Fitting a nanobody to the phosphocarrier protein HPr

A surface made of leucines, very small residues and hydroxyl groups poses a mixed chemical problem: a binder has to cover exposed hydrocarbon while leaving polar side chains and backbone with hydrogen-bonding partners. This site on the phosphocarrier protein HPr, from Eubacteriales, presented such a surface across helices, loops and a strand. All structures and binding effects here were computed, and none was measured.

The target sequence was: MVSQKVTIKNPTGLHLRPAGILCKKAMQYRSSIRFRFRNTTANAKSVLSVLGACVKAGDEIEFFCEGSDEKEALTDIVKLVEDGLGE

The starting nanobody was: QLQLVESGGGLVQAGGSLRLSCTASGSSYMMGWFRQGPGKEREFVAVIFRSSGDTYYVDSVKGRFTISRDNAKNTLYLQMNSLKSEDTAVYYCAALNSRQYKFYEYWGKGTRVTVSS

Predicted starting complex, target first:
């Protein structure tokens, strides 16, 4: 299992469009992909779960990837978030 | 196990209106609507949070669709106005529960909406 903290910098946070982009990328990997925000763990492969976490611009979250492609998944997810989730 | 039953789907002409209902067997942290059009992947439509009442919509339905709920009846609604042919889809009710810092998802079987020109 690998993990990394990232700060959400895109202006709408994990709103619908960024949540959809994140989920679509996460679905490309075999590993489980979750993130922790405050006291809640969300499934990055589910738009419903991502929206339910209520992450806003400026919030810090921690991704956890576990599986055969966990390092590649984490690298790709972190880059996608740092690139602003299409914003 | 939370159970969700959608109703209210049907055939409607473009420009028309339709109201979907989803009856839940209990309360949930967040409820919403998703849809799957012919040959397309399932997409998010709208959500509403139980406590705050905050709502979120996909851009393509903003100003035309309104999500609402009746907490006493555990019923979720989607008022769909100014319907377009691209709104044709099976609409799914979804719910998210939060228990011991984990999310649990529940889905209905869907109700079909057909918008004809």
């Amino acid at each position: 299992m690998v993990s990394q903290k990232v700060t959400i910098k895109n202006p709408t946070g994990l709103h619908l469009r960024p949540a959809g982009i994140l989920c679509k990328k996460a679905m490309q990997y075999r590993s489980s992909i979750r993130f922790r925000f405050r006291n809640t763990t969300a499934n990055a492969k589910s738009v419903l779960s991502v929206l339910g976490a209520c992450v806003k611009a400026g919030d810090e979250i921690e991704f956890f990837c576990e599986g055969s492609d966990e390092k590649e998944a984490l690298t790709d997810i972190v880059k996608l978030v740092e690139d602003g989730l299409g914003e | 196990q939370l159970q969700l039953v959608e109703s209210g789907g049907g055939l409607v002409q473009a420009g028309g209106s339709l109201r979907l209902s989803c009856t839940a067997s209990g309360s949930s942290y967040m409820m919403g609507w998703f849809r799957q059009g012919p040959g397309k992947e399932r997409e998010f439509v709208a959500v509403i949070f139980r406590s705050s009442g905050d709502t979120y919509y996909v851009d393509s339905v903003k100003g035309r669709f309104t999500i609402s709920r009746d907490n006493a009846k555990n019923t979720l609604y989607l008022q769909m106005n100014s319907l377009k042919s691209e709104d044709t889809a099976v609409y799914y009710c979804a719910a998210l529960n939060s228990r011991q810092y984990k999310f649990y998802e529940y889905w209905g079987k869907g109700t079909r909406v057909t918008v004809s020109s």

Residues were numbered sequentially along each chain, without an antibody scheme. Initially, binder Met30, Phe34 and Leu96 gathered around target Leu48, binder Phe44 covered target Leu16 and Leu51, and binder Asp59 formed a salt bridge with target Arg17. Every edit was made in the binder, starting from the parent sequence, meaning the best design up to that point.

The first variant, F103I, replaced a ring that lay against target Thr40, Ala42, Ser49, Gly52 and Ala53. Introduced into this binder, it was a large predicted setback for binding. No reliable complex emerged, perhaps because a branched side chain could not span strand and helix as the flat ring had.

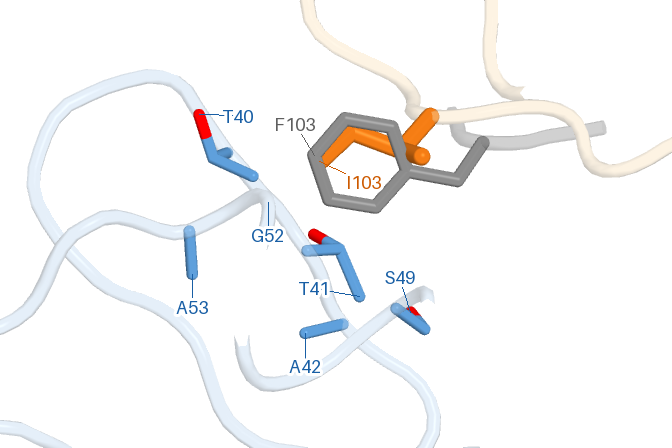
F103I is shown near target Thr40, Ala42 and Gly52, with the old side chain gray, the new one orange and target residues blue. Each close-up shows one of several predicted models, with close polar atoms joined by dashes; only those that persist from model to model count as bonds in the text.

F49V+A95M+F103S changed the same ring, along with Phe49, which touched target Gly52 and Cys54, and Ala95, which grazed target Leu48. Predicted affinity stood far below that of the parent sequence. The binder's placement was uncertain, and although losing two aromatic rings was a plausible cause, no edit was isolated.

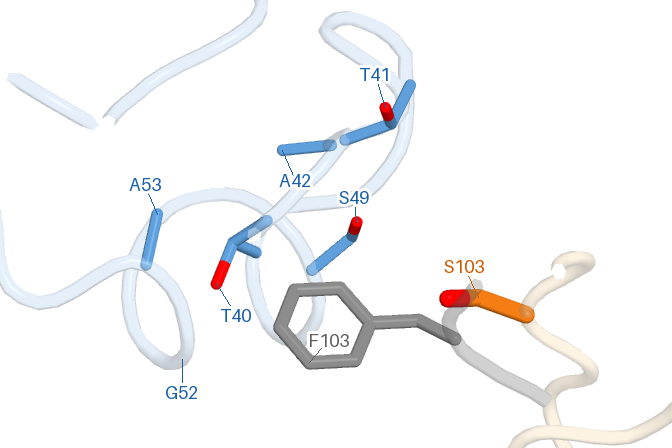
F103S is shown with target Thr40, Ala42, Ser49 and Gly52.

Y29W+F103R+E105Y altered Phe103 and two hydrogen-bonding residues: Tyr29, paired with the backbone of target Gly52, and Glu105, paired with target Ser46. The computed change in binding was a large decrease. Without a dependable structure, the three effects could not be separated.

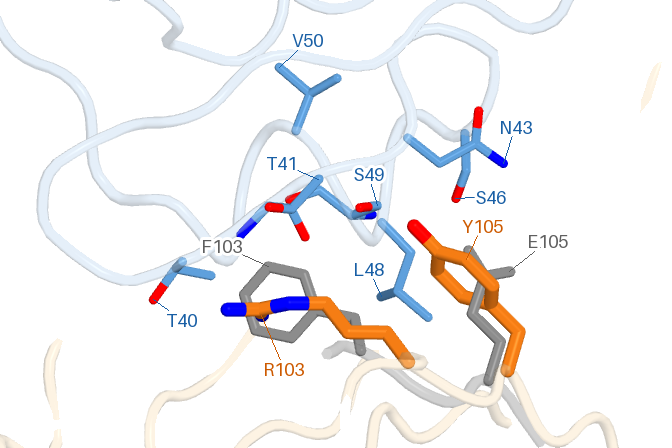
F103R+E105Y is overlaid on the earlier pose near target Thr40, Ser46 and Leu48.

Y29Q exchanged only the tyrosine that lay over target Gly52 and bonded to its backbone. Next to the parent sequence, this variant was predicted to bind worse. Its contacts were unresolved, but glutamine can also donate hydrogen bonds, so that ability alone seemed insufficient to replace tyrosine.

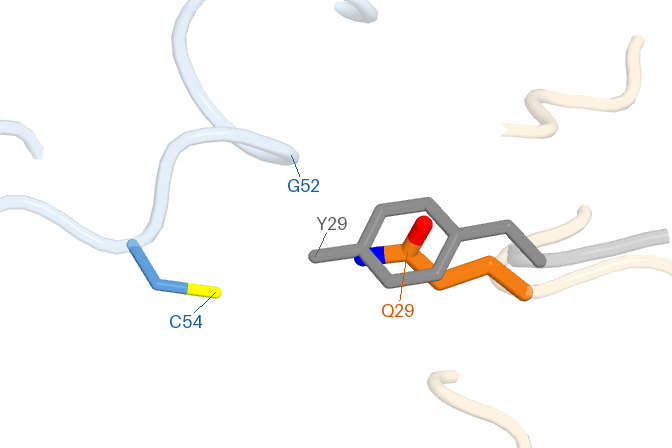
Y29Q is shown beside target Gly52 and Cys54.

Y29F+A95I+Y101D revisited Tyr29 and Ala95 and replaced Tyr101, which rested on target Asn39 and paired backbone to backbone with target Thr41. The variant showed much poorer predicted binding. It had no trustworthy placement, leaving the lost hydroxyl, added bulk and new charge all possible causes.

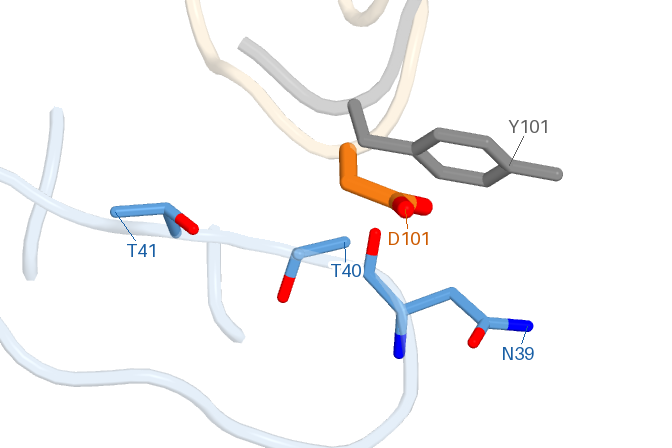
Y101D is shown with target Asn39, Thr40 and Thr41.

Y56R replaced a tyrosine lying against target His15. The edit was a predicted improvement for binding, and this variant became the parent sequence. Arg56 leaned on the same histidine, so the contacts did not explain the gain.

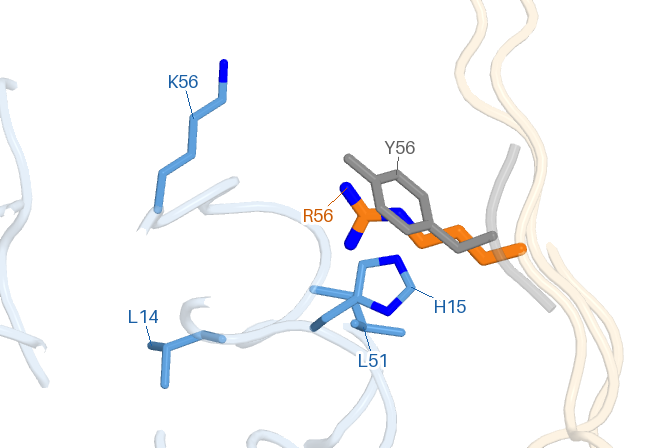
Y56R is shown near target Leu14, His15, Leu51 and Lys56.

Y29K+R56Y+Y101G restored the tyrosine at target His15 while removing those at target Gly52 and Thr41. Modelled affinity stood about level with that of the parent sequence, which was retained. Lys29 touched Gly52 without the hydrogen bond, Tyr56 met His15, and Gly101 preserved the pairing with Thr41, which required no side chain.

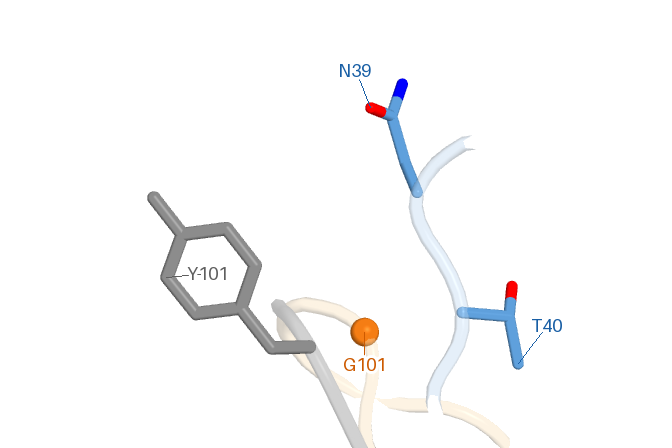
Y101G is shown beside target Asn39 and Thr40.

Y29K alone then replaced the tyrosine bonded to target Gly52. The computed effect on binding was a decrease. Lys29 kept the contact but lost the hydrogen bond, and binder Phe49 slipped off Gly52. Since reversing Y56R should also have been costly, Y101G may have compensated in the preceding variant.

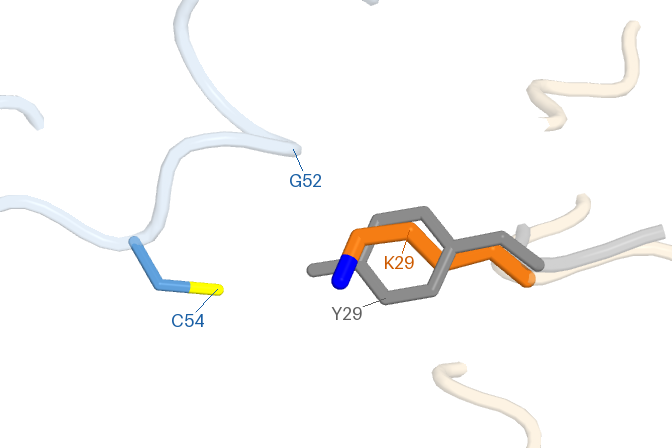
Y29K is shown with target Gly52 and Cys54.

Y29K+R56I+S98Q combined that lysine with changes to Arg56, on target His15, and Ser98, which had no lasting partner. This variant was predicted to bind far better than the parent sequence, and all three edits were carried forward. Ile56 covered target His15 and Leu16, while Gln98 hydrogen-bonded to target Thr40. Together, the added nonpolar contact and polar bond probably outweighed the same losses at Gly52.

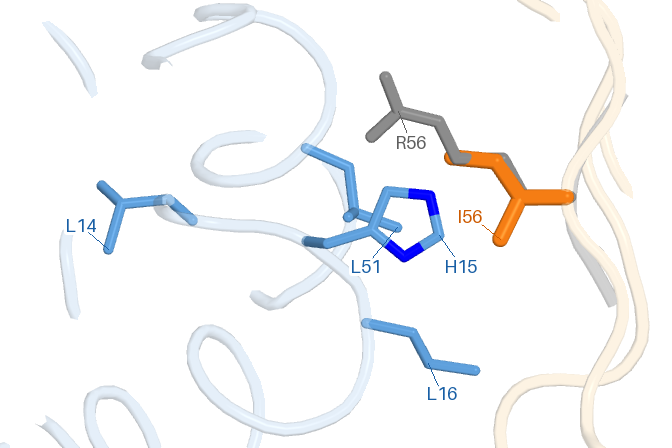
R56I is shown among target Leu14, His15, Leu16 and Leu51.

K29N+K102Y+F103Y changed Lys29 on target Gly52, Lys102 at the fringe of target Thr41, and the ring bridging strand and helix. The variant showed much poorer modelled binding. No convincing arrangement was obtained, so the cause remained open.

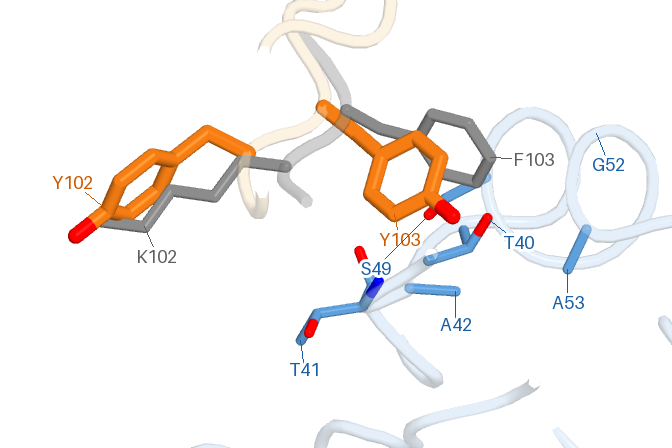
K102Y+F103Y is overlaid on the earlier pose near target Thr40, Thr41 and Gly52.

A94F enlarged an alanine that scarcely reached target Leu48. In this binder, it was a severe predicted setback. Both Phe94 and binder Trp107 now pressed against Leu48, so lost contact was not the explanation. The ring may instead have crowded an already occupied region.

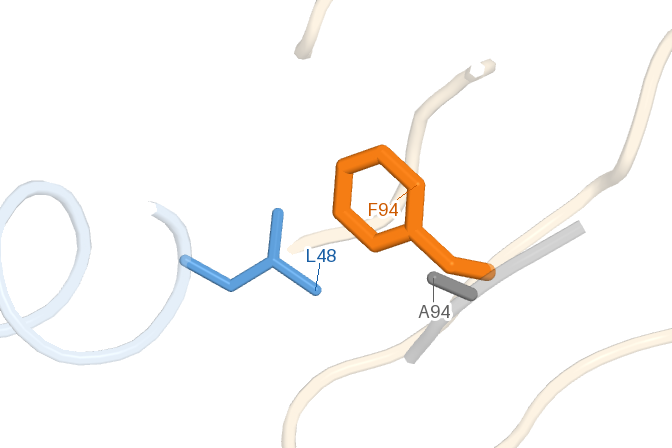
A94F is shown next to target Leu48.

M30I+Y101D+F103M altered Met30 on target Leu48 and Gly52, Tyr101 on target Asn39 and Thr41, and the bridging Phe103. Expected affinity fell far below that of the parent sequence. Asp101 gained a salt bridge to target Arg36, but Ile30 lost Gly52 and Met103 lost target Ala53. Binder Lys29, Phe34 and Phe44 also gave up contacts, suggesting a general loosening that the ion pair could not offset.

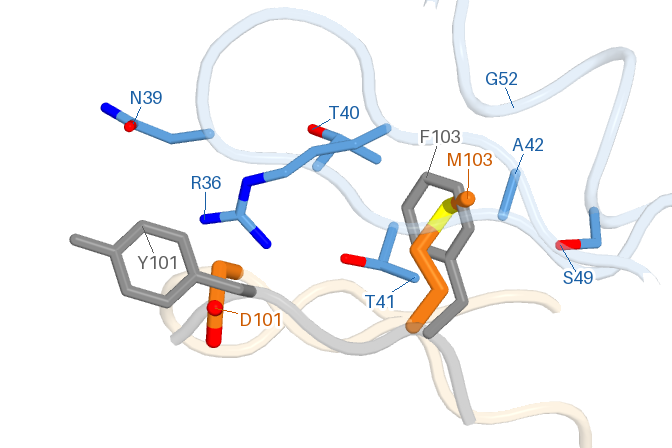
Y101D+F103M is shown with target Arg36, Asn39, Thr40 and Gly52.

K29T+I56F+E105T changed the residues meeting target Gly52, target His15 and Leu16, and target Ser46 and Leu48, respectively. The prediction was a steep decrease in binding. The complex could not be modelled reliably, though threonine may have been too short to stand in for Glu105.

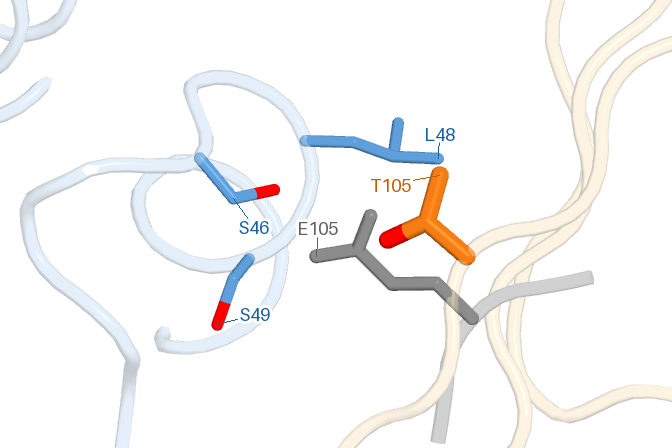
E105T is shown near target Ser46, Leu48 and Ser49.

E105D shortened the glutamate that bonded to target Ser46 and lay against target Leu48. Compared with the parent sequence, the variant was predicted to bind far worse. Asp105 retained both interactions and the charge, so the contacts gave no explanation. Possibly the missing methylene strained their geometry.

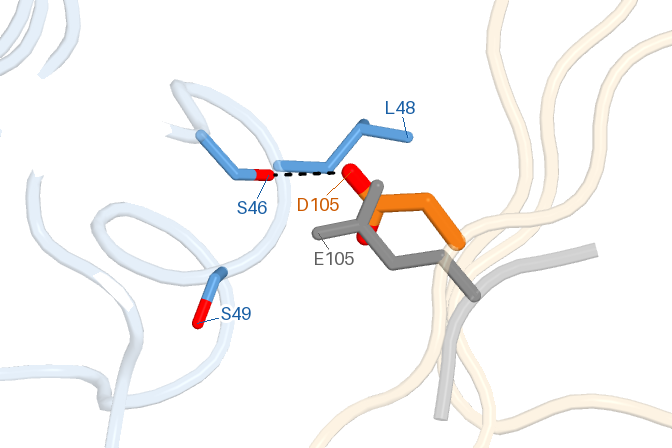
E105D is shown beside target Ser46, Leu48 and Ser49.

M30I+Q100R+Y101D again replaced Met30 on the target helix and Tyr101 on the strand, together with Gln100, which brushed target Asn39. The variant showed much poorer computed binding. Ile30 traded target Gly52 for Leu51, Arg100 stayed peripheral, and Asp101 kept only the backbone pairing. Binder Lys29 gained a bond to Gly52, but binder Phe44 and Phe49 left target Leu51 and Cys54, respectively, and that disturbed packing may have mattered more.

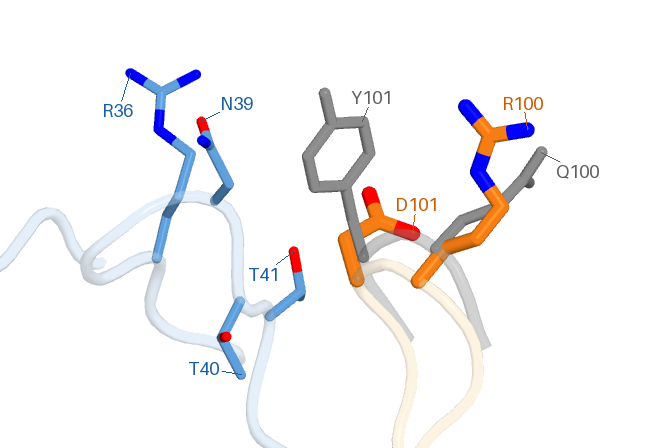
Q100R+Y101D is shown with target Arg36, Asn39, Thr40 and Thr41.

R50W+N97V+Y101G changed two residues without steady target partners, plus the tyrosine on target Asn39 and Thr41. The combination was a predicted improvement for binding and became the parent sequence. Trp50 and Val97 made no lasting contact either, and Gly101 kept just the backbone pairing with Thr41. An indirect effect on loop shape was conceivable, but no single edit could be credited.

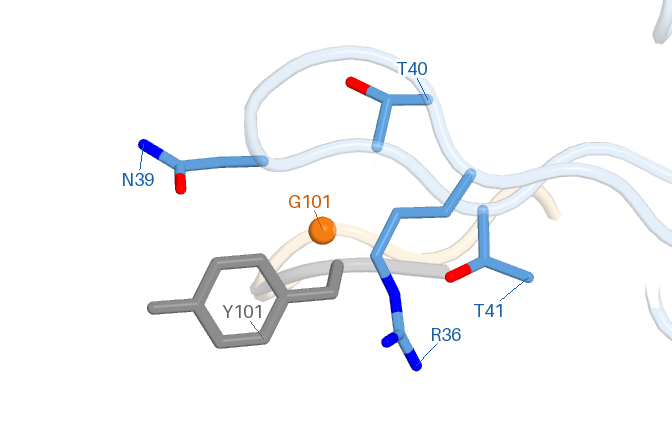
Y101G is shown near target Arg36, Asn39, Thr40 and Thr41.

F49L removed the ring resting on target Cys54. Predicted affinity afterward stood far below that of the parent sequence. Leu49 held no steady contact, although binder Met30 picked up target Leu51. Hydrophobicity alone apparently could not replace the reach of phenylalanine.

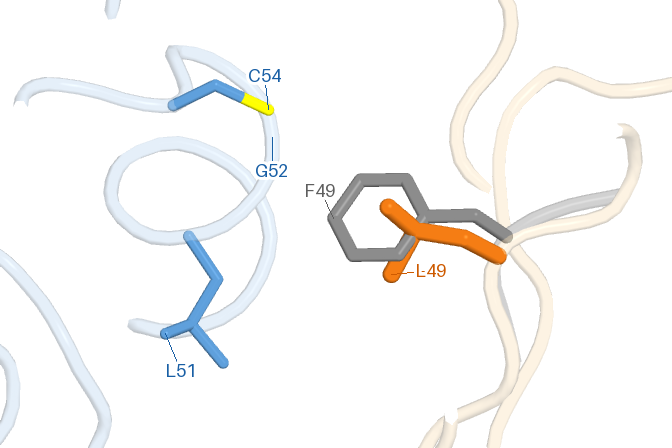
F49L is shown with target Leu51, Gly52 and Cys54.

M30L+K102H+F103Y altered Met30 on target Leu48 and Gly52, Lys102 near target Thr41, and the bridging ring. Computed binding showed essentially no change, and the parent sequence was kept. Leu30 touched only Leu48, and His102 remained marginal. Tyr103 lost target Ser49 but hydrogen-bonded to the backbones of Thr41 and Gly52, so gains and losses may have cancelled. Tyrosine could therefore be accommodated here, at least with these companions.

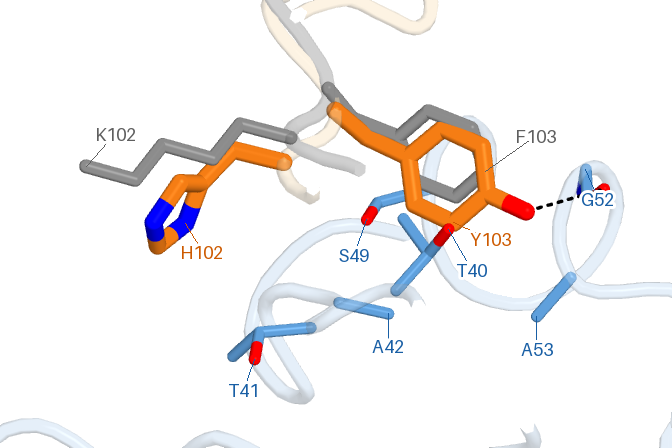
K102H+F103Y is shown among target Thr40, Thr41, Ser49 and Gly52.

K29R+I56H+G101S replaced Lys29, by now hydrogen-bonded to target Gly52, Ile56, by now covering target His15, Leu16 and Leu51, and Gly101, paired with target Thr41. Next to the parent sequence, the variant was expected to bind far worse. Arg29 kept its bond without the packing, and Ser101 kept the pairing. His56 bonded to His15 but left both leucines, while binder Gln98 lost its bond to target Thr40. These losses probably outweighed new helix contacts from binder Met30 and Phe49.

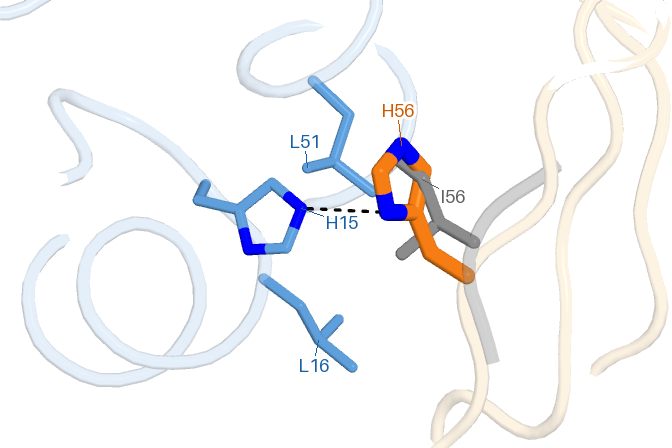
I56H is shown beside target His15, Leu16 and Leu51.

The best design overall thus carried Y29K+R50W+Y56I+N97V+S98Q+Y101G. It had a confidently modelled interface and was predicted to bind far better than the start.

Its sequence was: QLQLVESGGGLVQAGGSLRLSCTASGSSKMMGWFRQGPGKEREFVAVIFWSSGDTIYVDSVKGRFTISRDNAKNTLYLQMNSLKSEDTAVYYCAALVQRQGKFYEYWGKGTRVTVSS

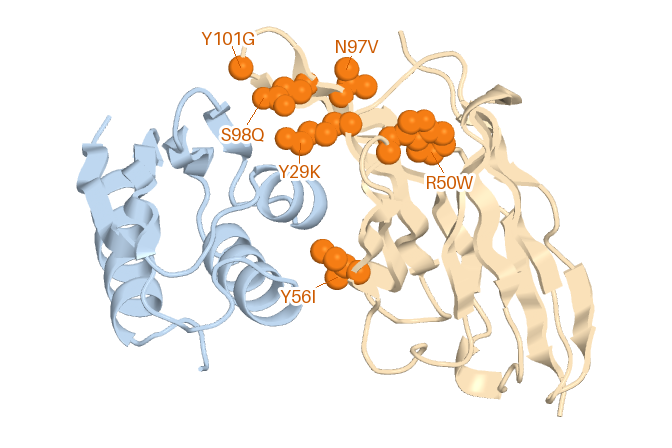
The final complex is shown with the target pale blue, the binder pale orange and side chains differing from the start as orange spheres.

The predictions favored a closely fitted nonpolar surface supported by hydrogen bonds. On the binder, this meant an aromatic ring at 103 spanning the target's strand and helix, phenylalanine at 49 reaching target Cys54, and isoleucine at 56 covering target His15 and the nearby leucines. Binder Met30, Phe34, Phe44 and Leu96 completed the packing. The favored polar links ran from binder Glu105 to target Ser46, from Gln98 to target Thr40, and from the backbone at 101, where glycine sufficed, to target Thr41. Lys29 served at target Gly52 in combination, although alone it ranked below tyrosine.

The predictions disfavored removing the rings at 49 or 103, shortening Glu105 and adding bulk at 94. Aspartate at 101 appeared only in poorer variants, though never alone. Above all, they favored preserving the overall fit, since an added contact or salt bridge did not guarantee better predicted binding.